# Fitting a nanobody to an OmpA family protein

The surface this nanobody covers is made up of a helix and a neighbouring beta strand on an OmpA family protein from Gammaproteobacteria. All structures and outcomes here come from a prediction model, and real binding may differ.

Target: LKTEGQGQLSAIAGKLLSPPNIGKIIIAGHADQLGDPQSNMQVSKQRAQTIKTYLVGKGVPAELVDAVGEGSEKPLVKCDMQQPRAQLIQCLEPNRRVEIEVRALN

Starting nanobody: EVQLVESGGGLVQPGGSLRLSCTASGMVFNVLSMGWYRQAPGNQRELAATISSGGILNYADSVKGRFTISRDKNTVYLQMNSLKPEDTAVYYCHLSMRESPDIRFRYWGQGTQVTVSS

Folding the sequences together gives this model.
């Protein structure tokens, strides 16, 4: 999952270092609704921080990067919670994500 | 990389019209949505209008019937008619792209000022 994604993170770091006009980078971690809300908040925050640490280690300026956790509070998709569990897990999968927000310099 | 260039803002009288445009350039792929958010002084940034890759339109209640969003390739337009003083805000172009199954990018433009004043 994330471990196999180190090559992807290196490419992402390269993309973030190329443009001359990045003003702010916000890394927001998200969990799906299947877990306990407190655990989801902690996991989502940890996911964002791990990515921030990697990107900063590749040279992205730390002062431009914030990492936050959103838990399961901002779902991307809403799913019928009464469908069979296997289908529900697959439906909720897009909610387990990281969003990298890039704001231009003004 | 991705850059968003906004234009079309300005000063207009109540009842007037403006057309905003925003062009996304660079490595633009797997677009999920494009559109406009706005922020008045002292307020949080709020959605004004977005259009998804599937053509689904989403408008704030306060602008429905007056604003029309459209997209041509990597350019999104916001036609703003019957403008009111409460529409005064900085309008930010917004782009959402899927980078990988579990990573999405969100890009914001620098903003363009719209002022509606008699």
């Amino acid at each position: 999952l994330k471990t196999e994604g180190q090559g992807q993170l290196s490419a992402i770091a390269g993309k973030l270092l190329s443009p001359p006009n990045i003003g702010k980078i916000i890394i927001a971690g998200h969990a799906d609704q299947l877990g306990d809300p407190q655990s989801n908040m902690q996991v989502s925050k940890q996911r964002a921080q791990t990515i921030k640490t990697y990107l900063v280690g590749k040279g992205v300026p730390a002062e431009l990067v914030d990492a936050v956790g959103e838990g399961s509070e901002k779902p991307l998709v809403k799913c019928d919670m009464q469908q069979p569990r296997a289908q529900l897990i697959q439906c909720l999968e897009p909610n387990r994500r990281v969003e990298i927000e890039v704001r231009a310099l003004n | 990389e991705v850059q968003l260039v906004e234009s079309g803002g300005g000063l207009v009288q109540p009842g007037g019209s403006l057309r905003l445009s925003c062009t996304a350039s660079g490595m633009v792929f797997n677009v999920l949505s494009m559109g406009w958010y706005r922020q008045a002084p002292g307020n949080q940034r709020e959605l004004a209008a977005t259009i998804s890759s599937g053509g689904i339109l989403n408008y704030a209640d306060s602008v429905k019937g007056r604003f029309t969003i459209s997209r041509d390739k990597n350019t999104v337009y916001l036609q703003m008619n019957s403008l009111k003083p409460e529409d005064t805000a900085v309008y930010y172009c917004h782009l959402s792209m899927r980078e990988s199954p579990d990573i999405r990018f969100r890009y914001w433009g620098q903003g363009t000022q719209v002022t509606v004043s008699s």

Residues are numbered sequentially along each chain, without an antibody numbering scheme. The binder's CDR3 loop runs beside target residues Val98 to Val102, pairing with them through backbone hydrogen bonds. Every mutation is in the binder, and each trial is compared with the incumbent, the best design so far.

## Trial 1

What does D102E+R106T do to CDR3? Asp102 makes a backbone bond to target Val98, while Arg106 pairs with target Ile100 and Val102 and lies over target Glu99 and Glu101.

The variant ranks worse and has no reliable pose. Losing a positive charge beside the glutamates may contribute.

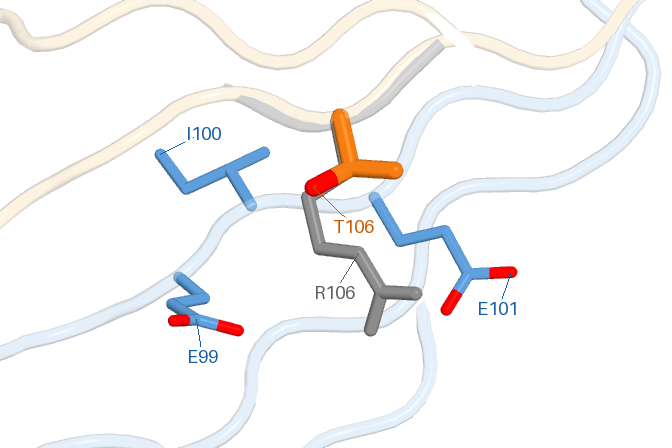
R106T overlaid on the earlier pose near target Glu99, Ile100 and Glu101, with the old side chain gray, the new one orange and target residues blue. Here and below, any dashes link polar atoms that lie close in one sampled model; a bond that most other predictions lack is treated as absent in the text.

## Trial 2

How does S100R+F105P fare? In CDR3, Ser100 grazes target Gln8, and Phe105 nestles against target Ile12, Ile100 and Val102.

It ranks far worse, with no dependable placement. Proline suits strands poorly and may disrupt the pairing, though the arginine could also matter.

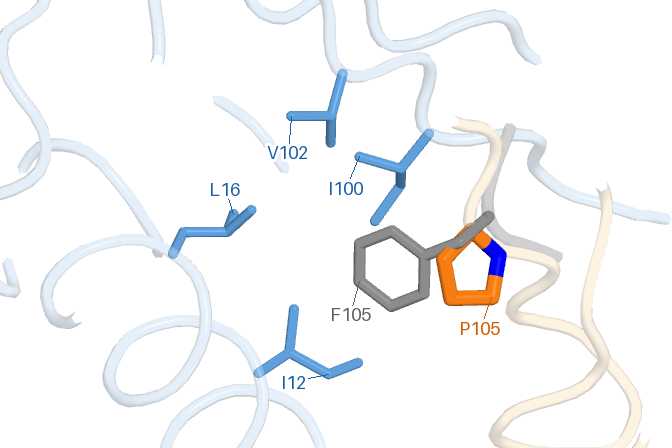
F105P overlaid on the earlier pose by target Ile12, Leu16, Ile100 and Val102.

## Trial 3

What follows from F29I+Y107S? Phe29 in CDR1 has no lasting target contact, whereas Tyr107 in CDR3 rests on target Val102.

The pair ranks far worse, and its pose is uncertain. Serine probably leaves the valine uncovered, but Phe29 might also support the binder's fold.

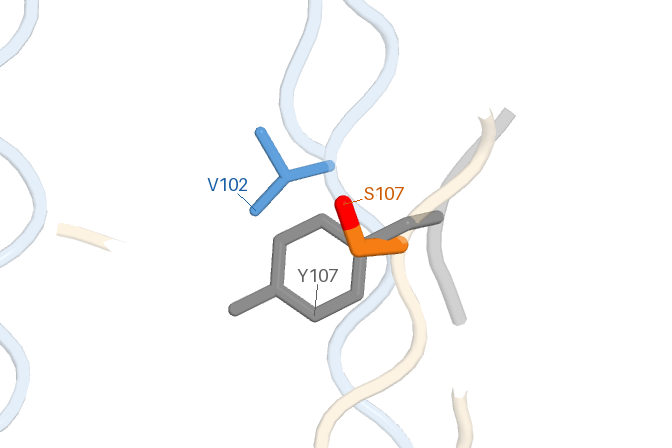
Y107S beside target Val102.

## Trial 4

What about R106Y alone, replacing the arginine over target Glu99 and Glu101?

This ranks far worse, and the model cannot place it confidently. A bulky, neutral ring seems a poor partner for this acidic patch.

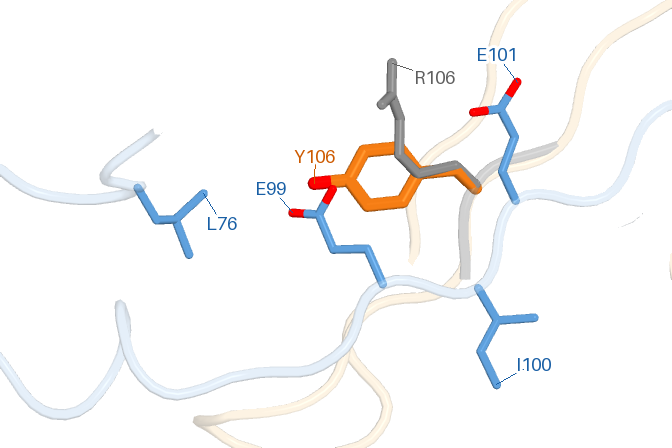
R106Y overlaid on the earlier pose by target Leu76, Glu99, Ile100 and Glu101.

## Trial 5

Where does G54K+D102T lead? Gly54 in CDR2 makes no regular target contact, and Asp102 bonds to target Val98 through its backbone.

The variant ranks better and becomes the incumbent. Lys54 makes no regular contact either, and Thr102 keeps the bond, so these contacts do not explain the gain. Threonine's preference for strands may help, but neither mutation is tested alone.

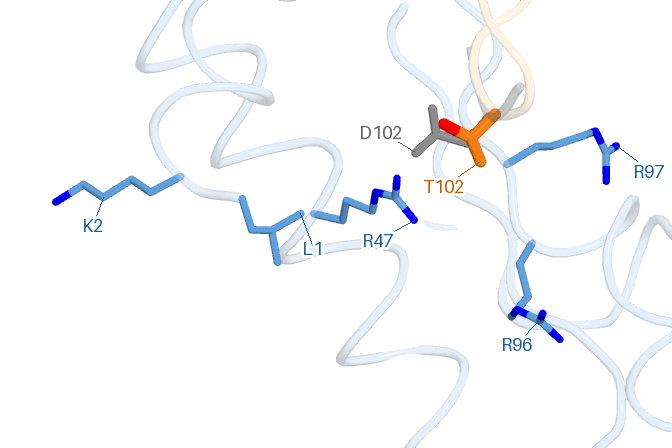
D102T with target Leu1, Lys2, Arg47, Arg96 and Arg97.

## Trial 6

How does Y107W, enlarging the ring against target Val102, compare?

It ranks better and is carried forward. Trp107 still touches the valine, while binder Arg106 loses a salt bridge to target Glu99. The broader ring plausibly covers more nonpolar surface.

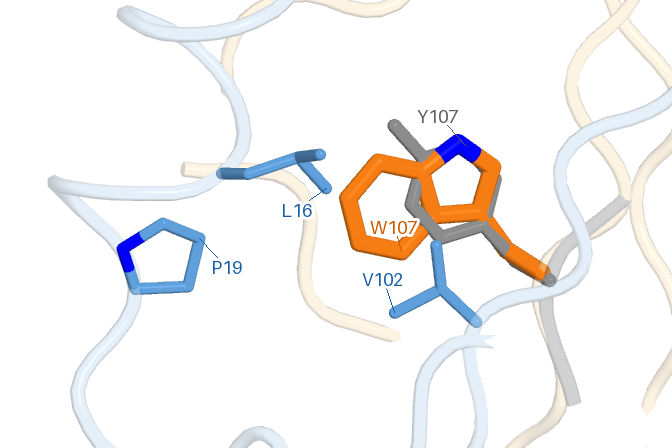
Y107W near target Leu16, Pro19 and Val102.

## Trial 7

What happens with P101E+R106T? Pro101 in CDR3 brushes target Gln8, and Arg106 now forms a salt bridge with target Glu101.

The result ranks far worse and lacks a trustworthy pose. Threonine cannot make that salt bridge, and removing proline may loosen the loop.

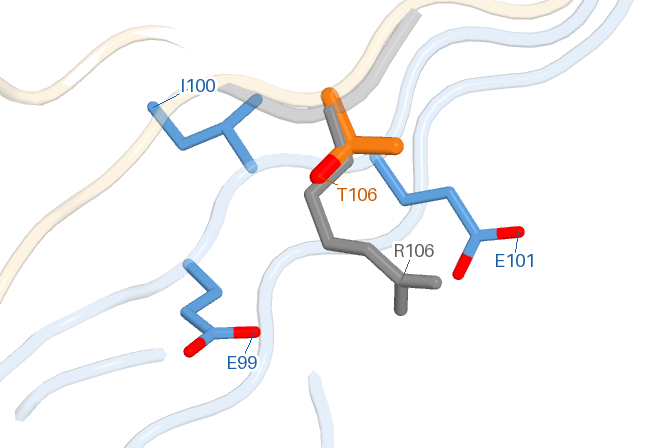
R106T overlaid on the earlier pose by target Glu99, Ile100 and Glu101.

## Trial 8

What is the effect of T102Y+R106I? Both old residues pair with the target strand, and Arg106 adds its salt bridge to target Glu101.

Together they rank worse. The backbone bonds survive, but Ile106 lies against target Glu99 and Glu101 with no polar group to offer them, a likely cost. Tyr102 may share the blame.

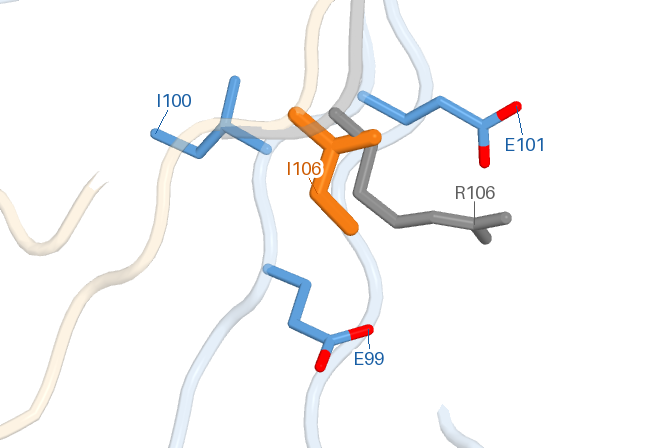
R106I with target Glu99, Ile100 and Glu101.

## Trial 9

How does the design respond to F105I+W107L? Phe105 touches target Ile12, Lys15, Leu16, Ile100 and Val102, and Trp107 also meets that valine.

It ranks far worse. Leu107 keeps the valine contact, but Ile105 reaches only target Ile12 and Ile100. These smaller side chains probably underfill the space between helix and strand.

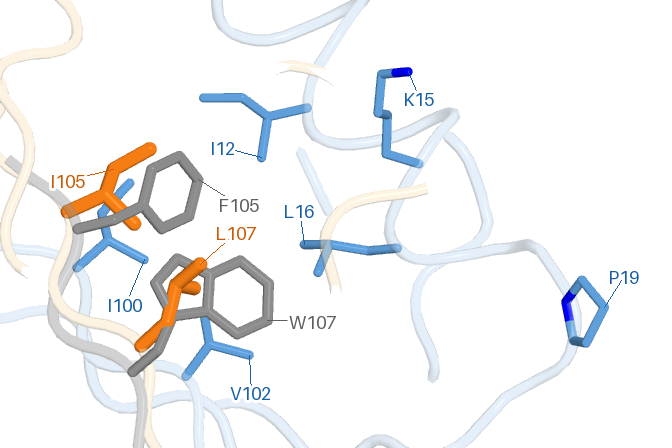
F105I+W107L among target Ile12, Lys15, Leu16, Pro19, Ile100 and Val102.

## Trial 10

What comes of E99W+T102M? The binder's Glu99, in CDR3, touches target Ile12 and forms a salt bridge with target Lys15; Thr102 pairs with target Val98.

This variant ranks far worse. Met102 keeps the pairing, and Trp99 leans on target Gln8 and Ile12. The salt bridge disappears, as does binder Phe105's contact with that lysine, which may explain the drop.

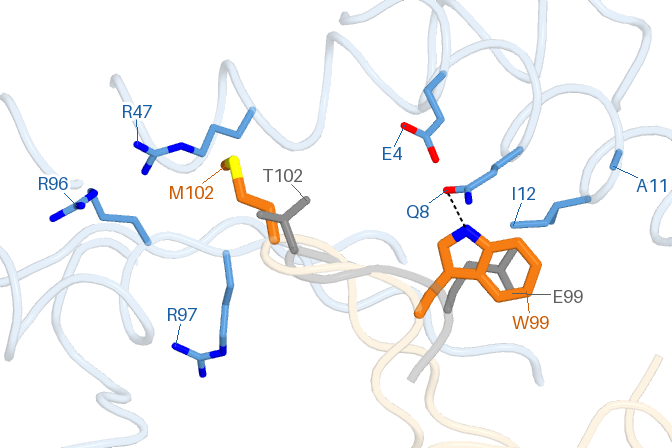
E99W+T102M with target Glu4, Gln8, Ala11, Ile12, Arg47, Arg96 and Arg97.

## Trial 11

And F105M+R106H? Phe105 sits between the target's helix and strand, while Arg106 pairs its charge with target Glu101.

The combination ranks better and takes over as incumbent. Met105 touches target Ile12, Leu16 and Ile100. His106 keeps the backbone pairing, contacts both target glutamates and hydrogen bonds to target Glu99, which also gains a salt bridge from binder Arg104. Flexible packing and the new polar contacts may both help, though their shares are unknown.

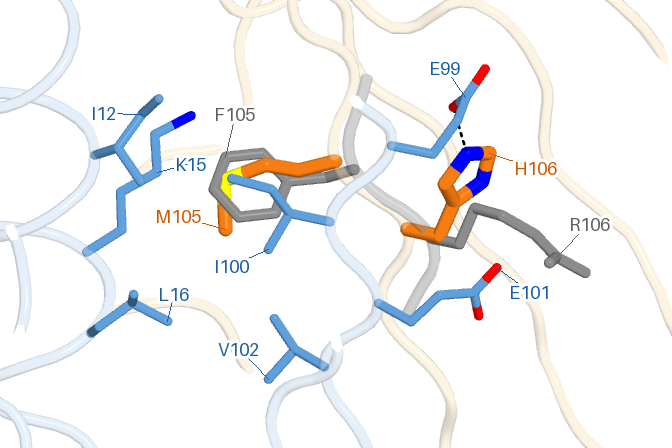
F105M+R106H with target Ile12, Lys15, Leu16, Glu99, Ile100, Glu101 and Val102.

## Trial 12

How does E99W+T102I perform? Binder Glu99 touches target Ile12 and Lys15, bridging to the lysine's charge, and Thr102 bonds to target Val98.

It ranks far worse. Ile102 retains its bond, and Trp99 meets target Ala11, Ile12 and the backbone of Gln8. However, the salt bridge goes, binder Met105 and Trp107 lose target Leu16, and Trp107 also loses target Lys15. The large ring may disturb the fit along the helix.

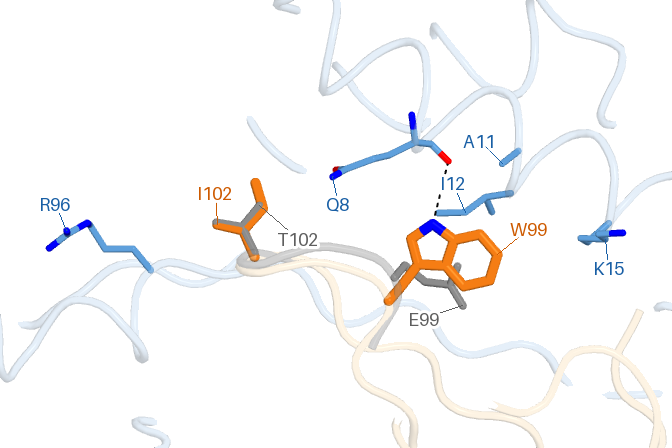
E99W+T102I with target Gln8, Ala11, Ile12, Lys15 and Arg96.

## Trial 13

Does M27L in CDR1 make a difference? Met27 touches target Lys15 and hydrogen bonds to it through the binder's backbone.

The two designs rank about level, so Met27 stays. Leu27 keeps the contact without the hydrogen bond, suggesting that this bond matters little.

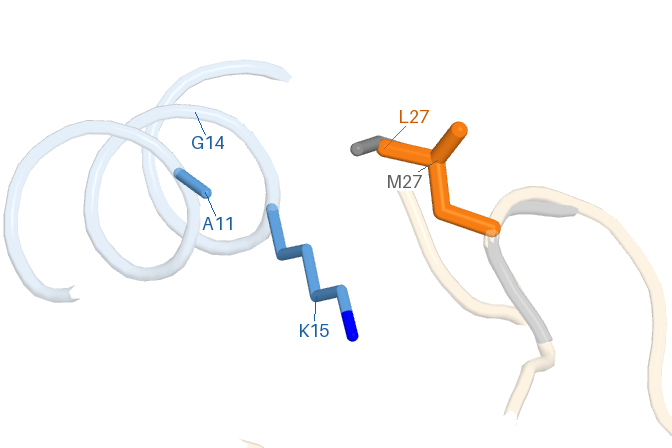
M27L near target Ala11, Gly14 and Lys15.

## Trial 14

What does S100G+M105A change? Ser100 rests against target Gln8, and Met105 against target Ile12, Leu16 and Ile100.

The design ranks far worse. Gly100 hardly reaches the glutamine, although binder Pro101 and Thr102 now contact it. Ala105 only skims target Ile100, probably leaving a hollow, and glycine may slacken the loop.

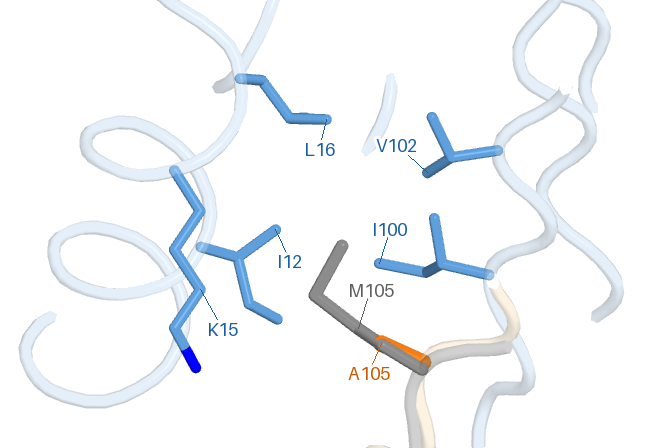
M105A with target Ile12, Lys15, Leu16, Ile100 and Val102.

## Trial 15

Where does S100N+W107T land? Ser100 touches target Gln8, while Trp107 now spans target Lys15, Leu16 and Val102.

It ranks far worse, with no convincing pose. Threonine is probably too small to cover that surface, though Asn100 may contribute.

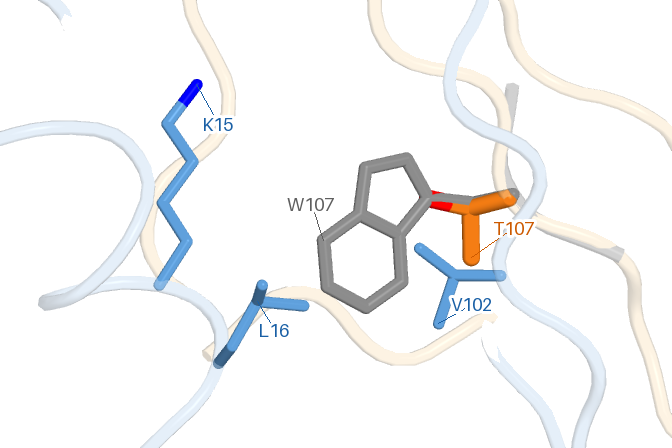
W107T overlaid on the earlier pose by target Lys15, Leu16 and Val102.

## Trial 16

What happens when W107Y restores tyrosine in place of the ring touching target Lys15, Leu16 and Val102?

The reversion ranks worse. Tyr107 reaches only the valine, and binder Met105 loses target Leu16. In agreement with trial 6, tryptophan's extra reach appears to matter.

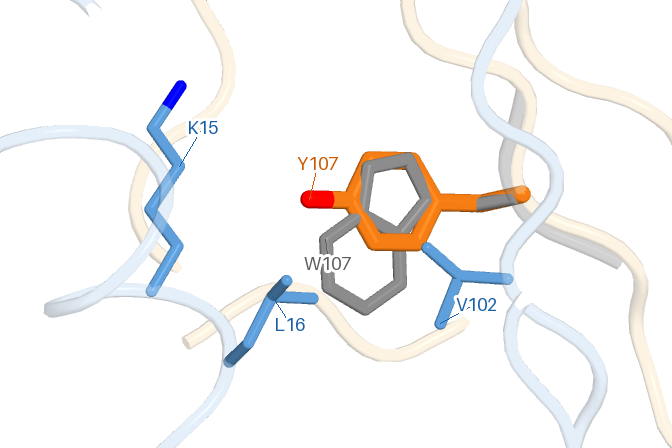
W107Y with target Lys15, Leu16 and Val102.

## Trial 17

How does E99Y+S100N turn out? Binder Glu99 touches target Ile12 and forms the salt bridge to target Lys15, while Ser100 meets target Gln8.

The pair ranks far worse. Asn100 gains a hydrogen bond to the glutamine, but Tyr99 holds only target Ile12. As in trial 12, binder Met105 and Trp107 lose their hold on target Leu16, suggesting that the glutamate helps seat the loop against the helix.

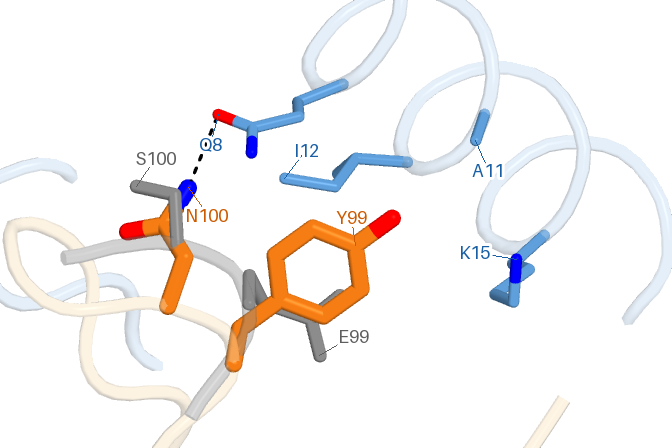
E99Y+S100N with target Gln8, Ala11, Ile12 and Lys15.

## Trial 18

What does M105Y do where methionine meets target Ile12, Leu16 and Ile100?

It ranks far worse. Tyr105 keeps both isoleucines but trades target Leu16 for Gln8, and binder Trp107 loses target Lys15. Since phenylalanine fits here in earlier designs, the added hydroxyl may be too polar or too long for the site.

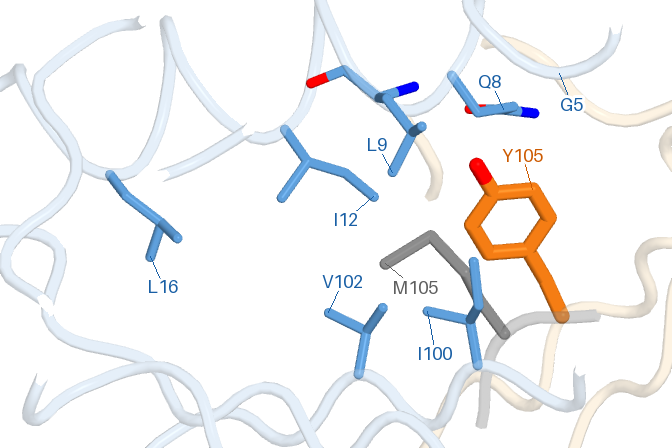
M105Y with target Gly5, Gln8, Leu9, Ile12, Leu16, Ile100 and Val102.

## The resulting design

The best design comes from trial 11 and carries G54K+D102T+F105M+R106H+Y107W. It ranks far better than the start, and its interface is predicted with confidence.

Final nanobody: EVQLVESGGGLVQPGGSLRLSCTASGMVFNVLSMGWYRQAPGNQRELAATISSKGILNYADSVKGRFTISRDKNTVYLQMNSLKPEDTAVYYCHLSMRESPTIRMHWWGQGTQVTVSS

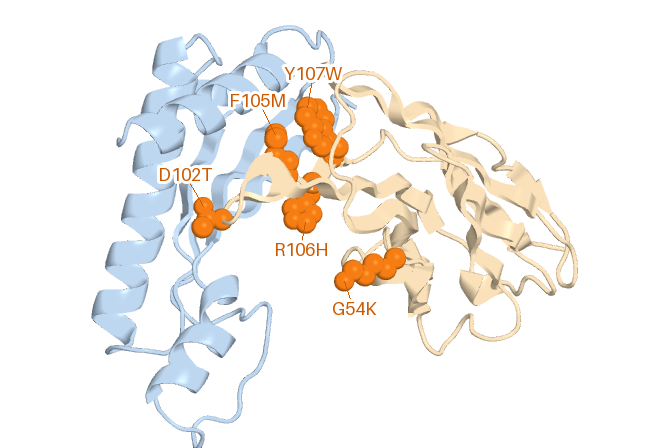
The final complex, with the target pale blue, the binder pale orange and side chains that differ from the start as orange spheres.

## What this target wants

The predictions favor a CDR3 that extends the target's sheet, with binder positions 102, 104, 106 and 108 bonding to the backbone of target Val98, Ile100 and Val102.

Between helix and strand, they favor substantial hydrophobic side chains: methionine or phenylalanine at binder position 105 and tryptophan at 107, together covering target Ile12, Leu16, Ile100 and Val102. Tyrosine does worse at either position, and smaller residues appear only in losing pairs.

Over target Glu99 and Glu101, the favored residues are hydrogen bond donors that can carry positive charge: binder Arg104, which is never varied, and histidine or arginine at 106. Avoid tyrosine at 106, and be wary of threonine and isoleucine.

Beside target Lys15, the predictions favor keeping binder Glu99, since every variant with an aromatic residue there ranks far worse, though each carries a second mutation. Threonine is a reasonable choice at binder position 102, but its benefit cannot be separated from that of Lys54.